Mutations in an antibody Fv modelled against a bacterial ABM domain-containing protein

The target, an ABM domain-containing protein from bacteria: MVTHLHVGFKIKNYEQWKQGYDASAKLRKASGEISFQVFRNVDDPNTVTVLSAQKSAEKVQAFLDSPDLKARMKAAGIIEMGRMLIMEQMDSGTH

The starting Fv, numbered sequentially along each chain: VH: QVQLQESGPGLVKPSETLSLTCSISGVSIDGRFWSWIRQSPGKGLEWIGYIYDDESTNYNPSLKSRLTISVDTSKNQFSLKITSVTAADTAVYYCASERVTASEIESYWGQGTPVTVSS VL: EIVLTQSPATLSVSPGGRASLSCRASQSFVLKISWYQQKPGQAPRLVIYGTSSRATDISPRFSGSRSGTDFNLTISRMQSGDFAVYFCQQSGKNGETFGQGTKLEIK

A model of the two together, with the target as the first chain:
């Protein structure tokens, strides 16, 4: 079953954060990421939200429990990472 | 023992399609990135693209419009096609395997196969 | 586009000596690189990943480090098998990029 994740970040600099995010693409893929969307807050451009679809929530938790996660966050310029929300998609559509 | 072996024609005419296969032994396709990299004479290495075990791909943007990378699980192989080749596509072509985790990267490369684009 | 610039193009070192190879990233957000060794007629072989982690079966004589946008590979007590071409590599938005190589040869 596809699981959806919501994570918010406070960051120092978007380009710094985004390049670190892009550099992790293979690790995220190997950890079960299917797709991702990145959003910037229009009123505070250094607040970023990521929505992702995942093959399994279990692999995501192992990644979050990794001992070097804090070092990777600091290197990407993440000031604060919000609580990850694990979500079920109830509807989608286009107009 | 992990072994990767490239195979395919060593000579391709301009405007035709370059087609290579990488045969895999000693490891499963699952859980690994399967990459093509080429090396031009006298130049450094150029990443072409990779395919993951779910057939999702990532291609070098400068080559993307001419590339197809595919996997055949039943034969334990993956392949590269580059259409409309020119002399600029002359290189030694390597296939490679990469397993990526939070703590390590494991990498294996084939021995490489030279491909010349010439009339 | 991310460019990795290696220096020097050629480095001559006596057997038993110490080599230091440089790779400069064009962007400050490049925080992790890999180093590959390529001997004549052979495929590249991973020696360092994640800037400073040694790949499987790589001698502790190899070490990697970073200072800002500059990354270094250091090889101590050079042995005959260490004389090769070395490439740095990074992974990013548009896939992967390699440096142009540094040839490490006997002085």
């Amino acid at each position: 079953m596809v699981t959806h994740l919501h994570v918010g970040f406070k960051i120092k600099n978007y380009e710094q954060w985004k390049q670190g995010y892009d550099a992790s693409a293979k690790l995220r893929k190997a950890s079960g990421e299917i797709s991702f969307q990145v959003f910037r807050n229009v009123d505070d451009p250094n607040t970023v939200t990521v929505l992702s679809a995942q093959k399994s929530a279990e692999k995501v938790q192992a990644f979050l429990d990794s001992p070097d996660l804090k070092a990777r966050m600091k290197a990407a310029g993440i000031i604060e990472m919000g609580r990850m929300l694990i979500m079920e998609q109830m509807d989608s559509g286009t107009h | 023992q992990v072994q990767l072996q490239e195979s395919g024609p060593g000579l391709v005419k301009p405007s035709e399609t370059l087609s290579l296969t990488c045969s895999i032994s000693g490891v499963s396709i699952d859980g690994r990135f399967w990459s093509w990299i080429r090396q031009s004479p006298g130049k450094g290495l150029e990443w072409i693209g990779y395919i993951y075990d779910d057939e999702s791909t990532n291609y070098n943007p400068s080559l993307k419009s001419r590339l197809t990378i595919s996997v055949d699980t039943s034969k334990n192989q993956f392949s590269l096609k580059i259409t409309s080749v020119t002399a600029a596509d002359t290189a030694v072509y390597y296939c490679a395997s990469e397993r990526v985790t939070a703590s390590e990267i494991e990498s294996y490369w084939g021995q490489g196969t030279p491909v010349t684009v010439s009339s | 586009e991310i460019v990795l610039t290696q220096s020097p193009a050629t480095l001559s070192v006596s057997p038993g000596g110490r080599a230091s190879l440089s790779c400069r990233a064009s962007q400050s957000f490049v925080l992790k690189i890999s180093w590959y060794q390529q001997k004549p007629g052979q495929a590249p072989r991973l020696v360092i990943y994640g800037t400073s982690s040694r790949a499987t079966d790589i001698s502790p004589r190899f070490s990697g480090s970073r200072s800002g946008t500059d990354f270094n590979l250091t090889i101590s007590r050079m042995q005959s098998g260490d004389f090769a071409v070395y490439f740095c590599q990074q992974s990013g938005k548009n896939g992967e990029t390699f440096g142009q190589g540094t040839k490490l040869e006997i002085k």

All structures and binding effects described here are computed, not measured.

1. Heavy-chain Tyr52Ser + Ala102Leu weakens the modelled interaction. In CDR-H2, Tyr52 lies against target Lys29 and Ala30, whereas the small serine only grazes Lys29. In CDR-H3, leucine trades alanine's faint contacts for packing against target Ala62 and Phe63. Either mutation could be responsible, and the starting design remains the running best.

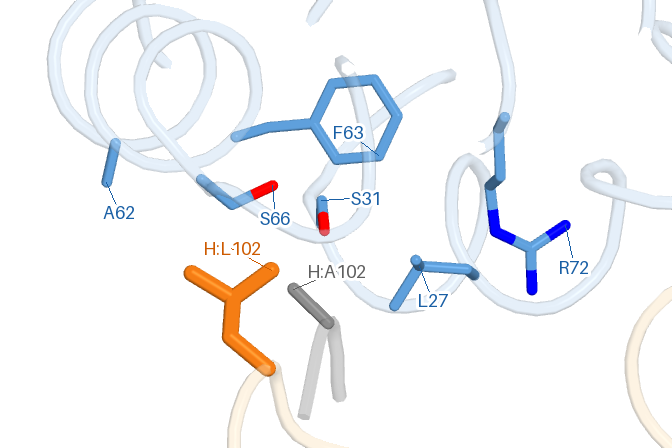
Heavy-chain Ala102Leu, with the old side chain in gray, the new one in orange and target residues, including Ala62 and Phe63, in blue. Here and below, any dashes link polar atoms that lie close in one sampled model; only those that persist from model to model count as bonds in the text.

2. Light-chain Phe29Val leaves the modelled interaction about the same. Phenylalanine in CDR-L1 rests on target Gln19, and valine reaches both Gln16 and Gln19. Nearby contacts also appear, including a salt bridge from light-chain Lys32 to target Asp68, but bring no net gain, so the mutation is not kept.

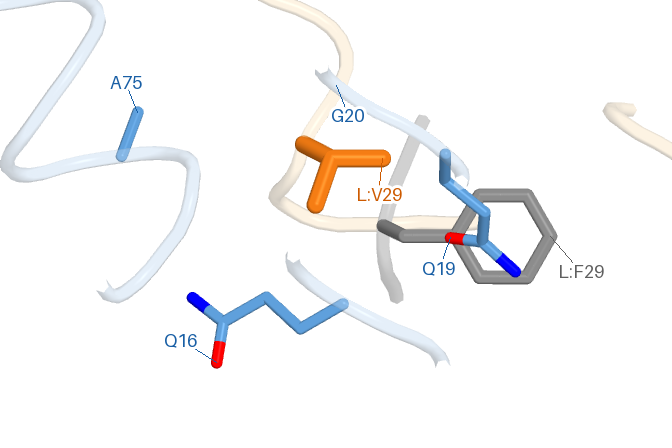
Light-chain Phe29Val near target Gln16 and Gln19.

3. With heavy-chain Phe33Trp + light-chain Phe29Val, the modelled interaction becomes much weaker. Phe33, in CDR-H1, normally sits against target Lys26 and Lys29, but this variant has no reliably predicted binding position. Since Phe29Val alone is neutral, the tryptophan is the likely cause, perhaps because its larger ring does not fit. Both are discarded.

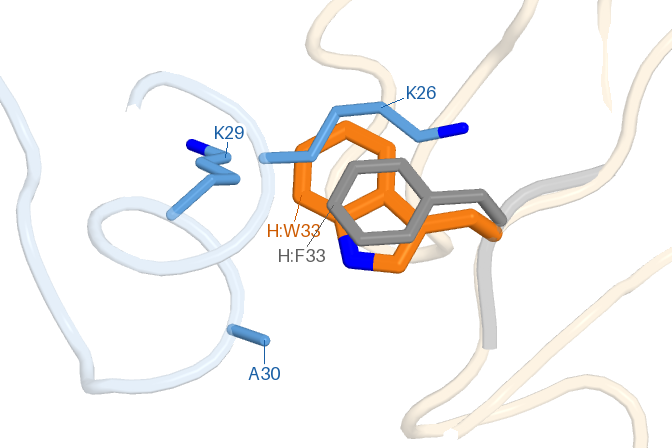
Heavy-chain Phe33Trp, overlaid on the earlier design's pose, with target Lys26, Lys29 and Ala30.

4. Heavy-chain Phe33Ala also makes the modelled interaction much weaker and is rejected. The placement of the Fv is again uncertain. Alanine removes a ring that can cover the hydrocarbon stems of target Lys26 and Lys29. With both a larger and a smaller residue faring poorly, the site appears to need something close to phenylalanine's size.

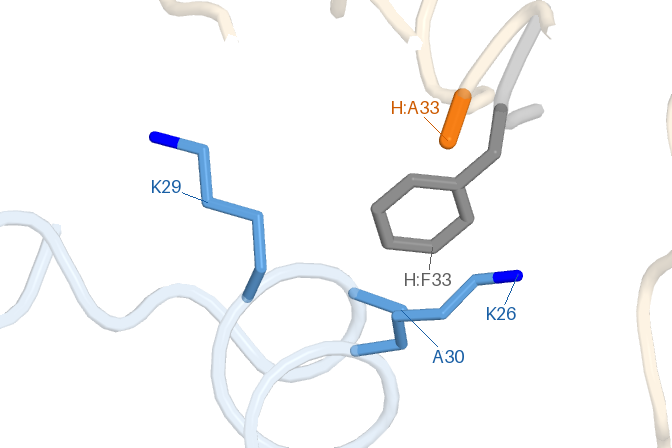
Heavy-chain Phe33Ala, overlaid on the earlier design's pose, with target Lys26, Lys29 and Ala30.

5. Light-chain Phe29Tyr + Gly92Ser makes the modelled interaction much stronger and becomes the running best. Tyrosine extends the contact from target Gln19 to Glu15 and Gln16, a polar helical surface that plausibly suits a hydroxyl-bearing ring. Its backbone also hydrogen-bonds to Gln19, as do light-chain Gln27 and the backbone of Val30. Ser92 in CDR-L3, like glycine, only brushes target Asp22 and Ala23. The visible changes cluster around Tyr29, although neither mutation is isolated.

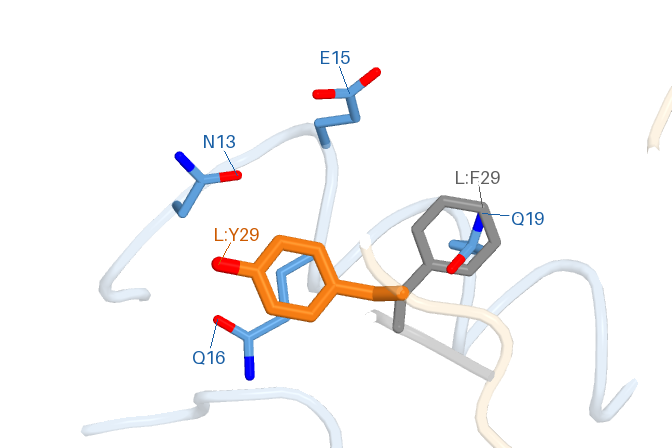
Light-chain Phe29Tyr with target Asn13, Glu15, Gln16 and Gln19.

6. The modelled interaction gets stronger with light-chain Lys93Tyr, which is carried forward. The CDR-L3 lysine contacts target Asp22 and Phe36 but lies near the similarly charged Lys18. Tyrosine keeps those contacts and a backbone-to-backbone hydrogen bond with Asp22, and adds target Ala25. Light-chain Asn94 also gains a hydrogen bond to Asp22. Relieved repulsion and broader packing probably both contribute.

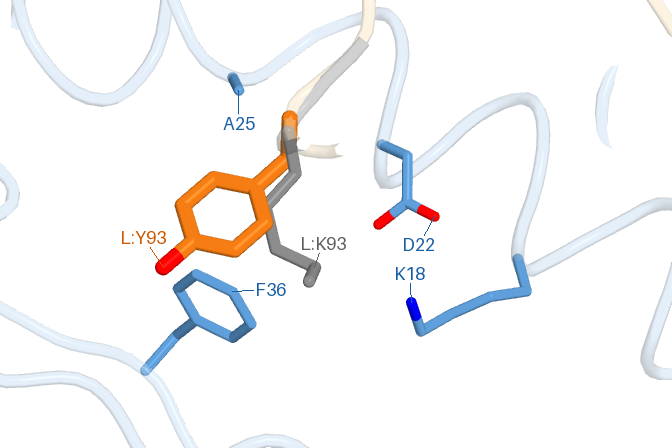
Light-chain Lys93Tyr with target Lys18, Asp22, Ala25 and Phe36.

7. Light-chain Tyr93Asp greatly weakens the modelled interaction, so Tyr93 stays. Aspartate touches the same residues and forms a salt bridge with target Arg28, but it places a negative charge beside target Asp22. Heavy-chain Asp54 also loses its salt bridges to target Lys29 and Lys55, with heavy-chain Glu55 taking over only the latter. Repulsion and the missing ring seem to outweigh the new pairings.

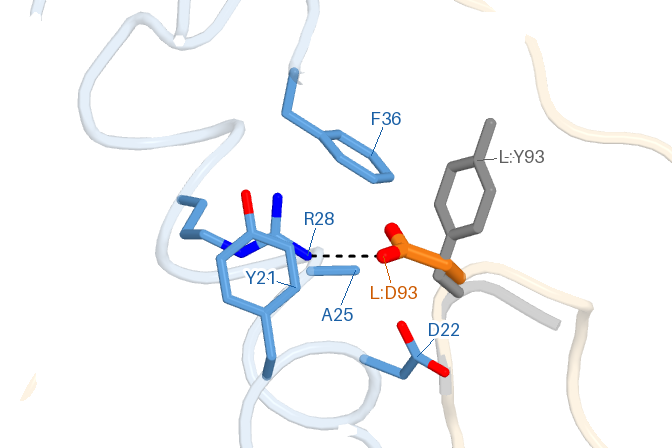
Light-chain Tyr93Asp with target Asp22, Ala25, Arg28 and Phe36.

8. Light-chain Tyr29Val + Lys32Phe + Tyr93Gln gives a weaker modelled interaction and is set aside. Val29 lacks the contact that tyrosine makes with target Asn13 in the running best. Phe32 gives up the salt bridge to target Asp68 for marginal contact with Ala23 and Ala75. Gln93 retains tyrosine's partners, though without an aromatic face. The cost cannot be assigned to any one mutation.

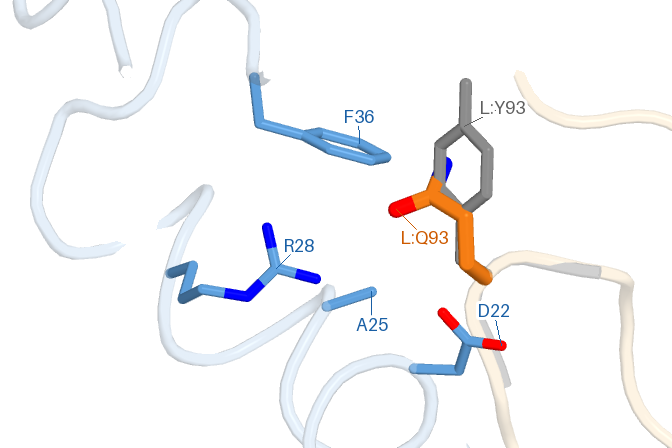
Light-chain Tyr93Gln with target Asp22, Ala25, Arg28 and Phe36.

9. Heavy-chain Thr101Ala makes little difference to the modelled interaction and is not adopted. Both residues only skim target Leu27, suggesting that this CDR-H3 side chain contributes little.

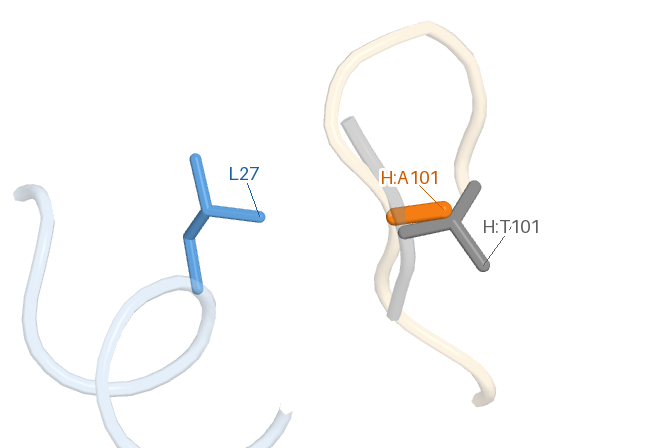
Heavy-chain Thr101Ala beside target Leu27.

10. A much weaker modelled interaction follows from heavy-chain Tyr52Gln + light-chain Ser91Pro, and neither is retained. Gln52 still contacts target Lys29 but loses Ala30. Ser91 lightly touches target Ala23 and Lys26, and proline only Ala23. These modest changes hardly explain so large a drop; proline may distort the CDR-L3 backbone, but it is not tested alone.

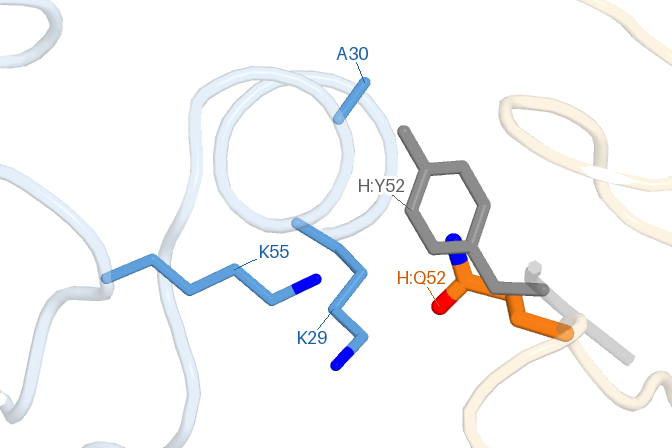
Heavy-chain Tyr52Gln with target Lys29, Ala30 and Lys55.

11. Light-chain Leu31Tyr + Ser92Gly + Tyr93Ser weakens the modelled interaction sharply and is dropped. Tyr31 adds target Arg72 to leucine's contact with Ala75, while position 92 remains peripheral. Ser93 makes extra hydrogen bonds to target Asp22 but no longer reaches Ala25 or Phe36. Light-chain Asn94 loses its bond to Asp22, and the heavy-chain Asp54 salt bridges give way as in variant 7. Lost packing at position 93 is one plausible contributor.

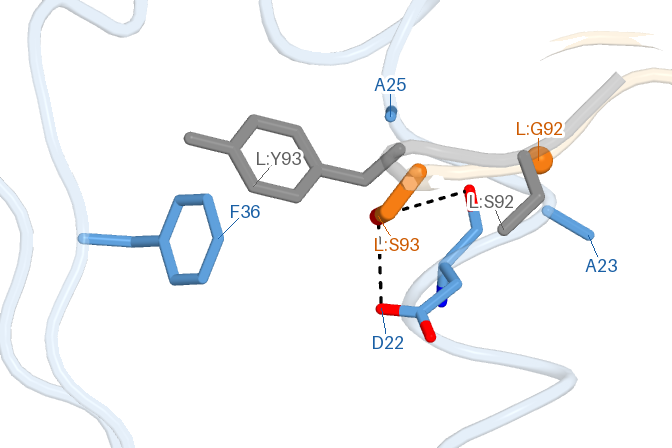
Light-chain Tyr93Ser + Ser92Gly with target Asp22, Ala23, Ala25 and Phe36.

12. With heavy-chain Tyr52Thr, the modelled interaction is essentially unchanged, as is the running best. Threonine keeps the contact with target Lys29, and heavy-chain Phe33 picks up the one with Ala30, while heavy-chain Ser56 loses its hydrogen bond to Lys29. A ring therefore seems dispensable here, and its removal alone may not explain variants 1 and 10.

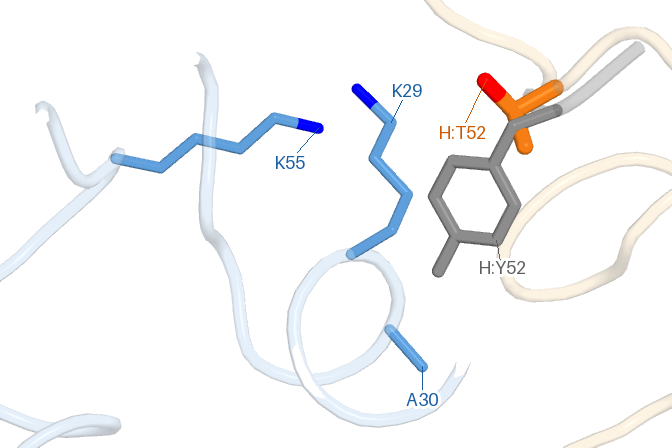
Heavy-chain Tyr52Thr with target Lys29, Ala30 and Lys55.

13. Heavy-chain Tyr50Ile leaves the modelled interaction much weaker and is not kept. Tyr50, in CDR-H2, lies against target Lys26; with isoleucine, no dependable arrangement of the complex emerges. A branched aliphatic side chain is probably a poor substitute for a flat ring alongside this lysine.

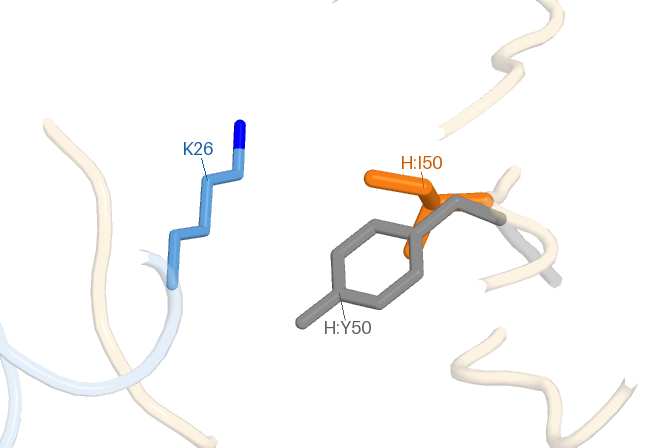
Heavy-chain Tyr50Ile near target Lys26.

14. The modelled interaction is also much weaker with heavy-chain Tyr50Arg, so tyrosine remains. The Fv again cannot be placed with confidence. Arginine would bring a positive charge close to target Lys26, but the uncharged isoleucine fares poorly too, which points to loss of the tyrosine as the shared problem.

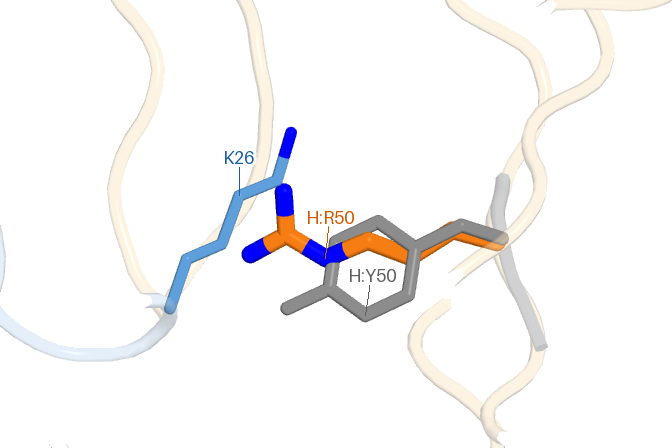
Heavy-chain Tyr50Arg, overlaid on the earlier design's pose, with target Lys26.

15. Heavy-chain Tyr52Thr + light-chain Leu31Asn + Lys32Trp strengthens the modelled interaction and becomes the running best. Asn31 preserves leucine's contact with target Ala75 and adds a hydrogen bond to its backbone. Trp32 exchanges the salt bridge with target Asp68 for packing against Arg72, a favorable type of partner for an indole ring. Thr52 behaves as in variant 12, where it is neutral, so the gain probably comes from one or both CDR-L1 mutations.

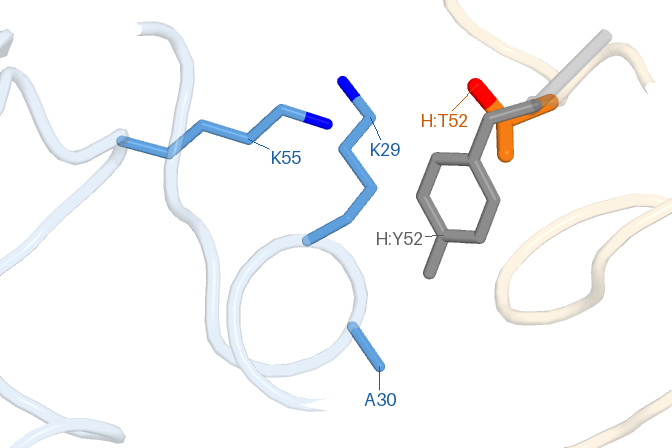
Heavy-chain Tyr52Thr with target Lys29, Ala30 and Lys55.

16. Heavy-chain Ser56Arg + Val100Ser makes the modelled interaction weaker and is rejected. Ser56 has only slight contact with target Lys29; arginine reaches target Ile34 but brings its positive charge near that lysine. In CDR-H3, Val100 nestles against target Lys26 and Leu27, whereas serine merely grazes Ala30. Repulsion, lost hydrophobic contact or both could account for the result.

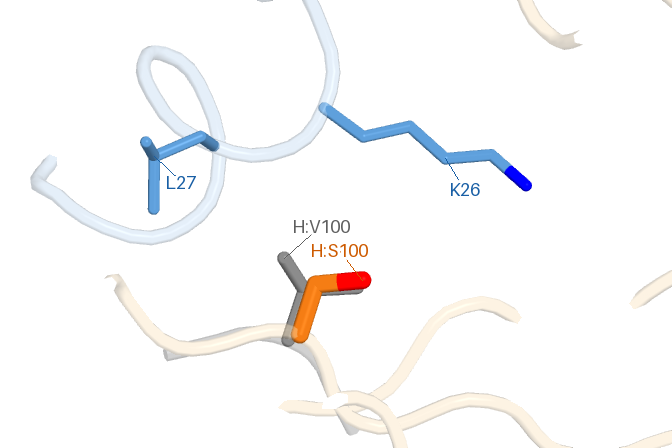
Heavy-chain Val100Ser with target Lys26 and Leu27.

17. Heavy-chain Tyr50His + light-chain Ser28Pro + Ser91Glu yields a weaker modelled interaction and is not carried forward. His50 gives up packing against target Lys26 and hydrogen-bonds to Lys29, as does heavy-chain Ser56. Glu91 turns a faint contact with Lys26 into a salt bridge, and neither residue at position 28 steadily contacts the target. However, heavy-chain Asp54 loses its salt bridge to Lys29, heavy-chain Glu98 its packing against Lys26, and light-chain Asn94 its bond to target Asp22. The new polar contacts apparently do not compensate.

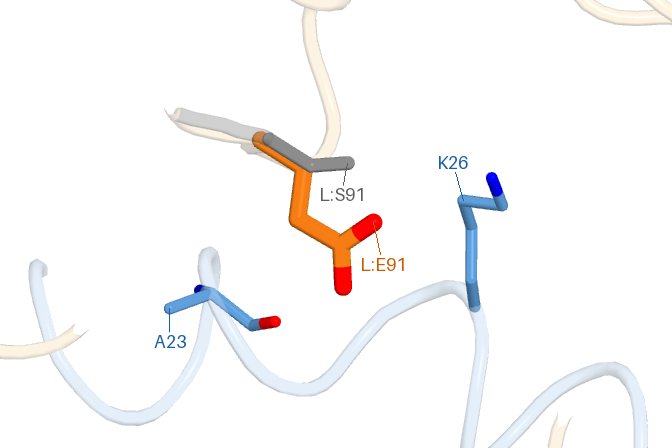
Light-chain Ser91Glu with target Ala23 and Lys26.

The best design overall is variant 15, which carries heavy-chain Tyr52Thr and light-chain Phe29Tyr + Leu31Asn + Lys32Trp + Gly92Ser + Lys93Tyr. Its modelled interaction is much stronger than that of the starting design, and its interface is confidently predicted.

Final sequence: VH: QVQLQESGPGLVKPSETLSLTCSISGVSIDGRFWSWIRQSPGKGLEWIGYITDDESTNYNPSLKSRLTISVDTSKNQFSLKITSVTAADTAVYYCASERVTASEIESYWGQGTPVTVSS VL: EIVLTQSPATLSVSPGGRASLSCRASQSYVNWISWYQQKPGQAPRLVIYGTSSRATDISPRFSGSRSGTDFNLTISRMQSGDFAVYFCQQSSYNGETFGQGTKLEIK

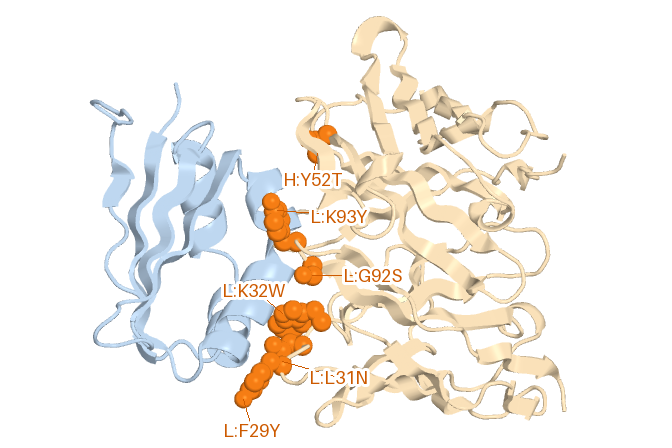
The whole final complex, with the target in pale blue, the Fv in pale orange and side chains that differ from the start as orange spheres.

The predictions favor a binder that surrounds target Lys26 and Lys29 with both packing and negative charge. Heavy-chain Phe33, Tyr50 and Val100 supply the packing, and no tested replacement of the two aromatic residues is tolerated. Heavy-chain Glu98 and light-chain Glu96 pair with Lys26, while heavy-chain Asp54 pairs with target Lys29 and Lys55. Heavy-chain positions 52 and 101 are more permissive, accepting threonine and alanine respectively.

On the light chain, the predictions favor an uncharged aromatic residue at position 93, where tyrosine covers target Asp22, Ala25 and Phe36. They also favor, as pairs, Tyr29 against the polar patch around target Gln19 together with Ser92, and Asn31 at target Ala75 together with Trp32 against target Arg72. They argue against resizing heavy-chain Phe33, placing like charges near target Lys18, Asp22 or Lys29, and giving up established packing for an extra hydrogen bond or salt bridge.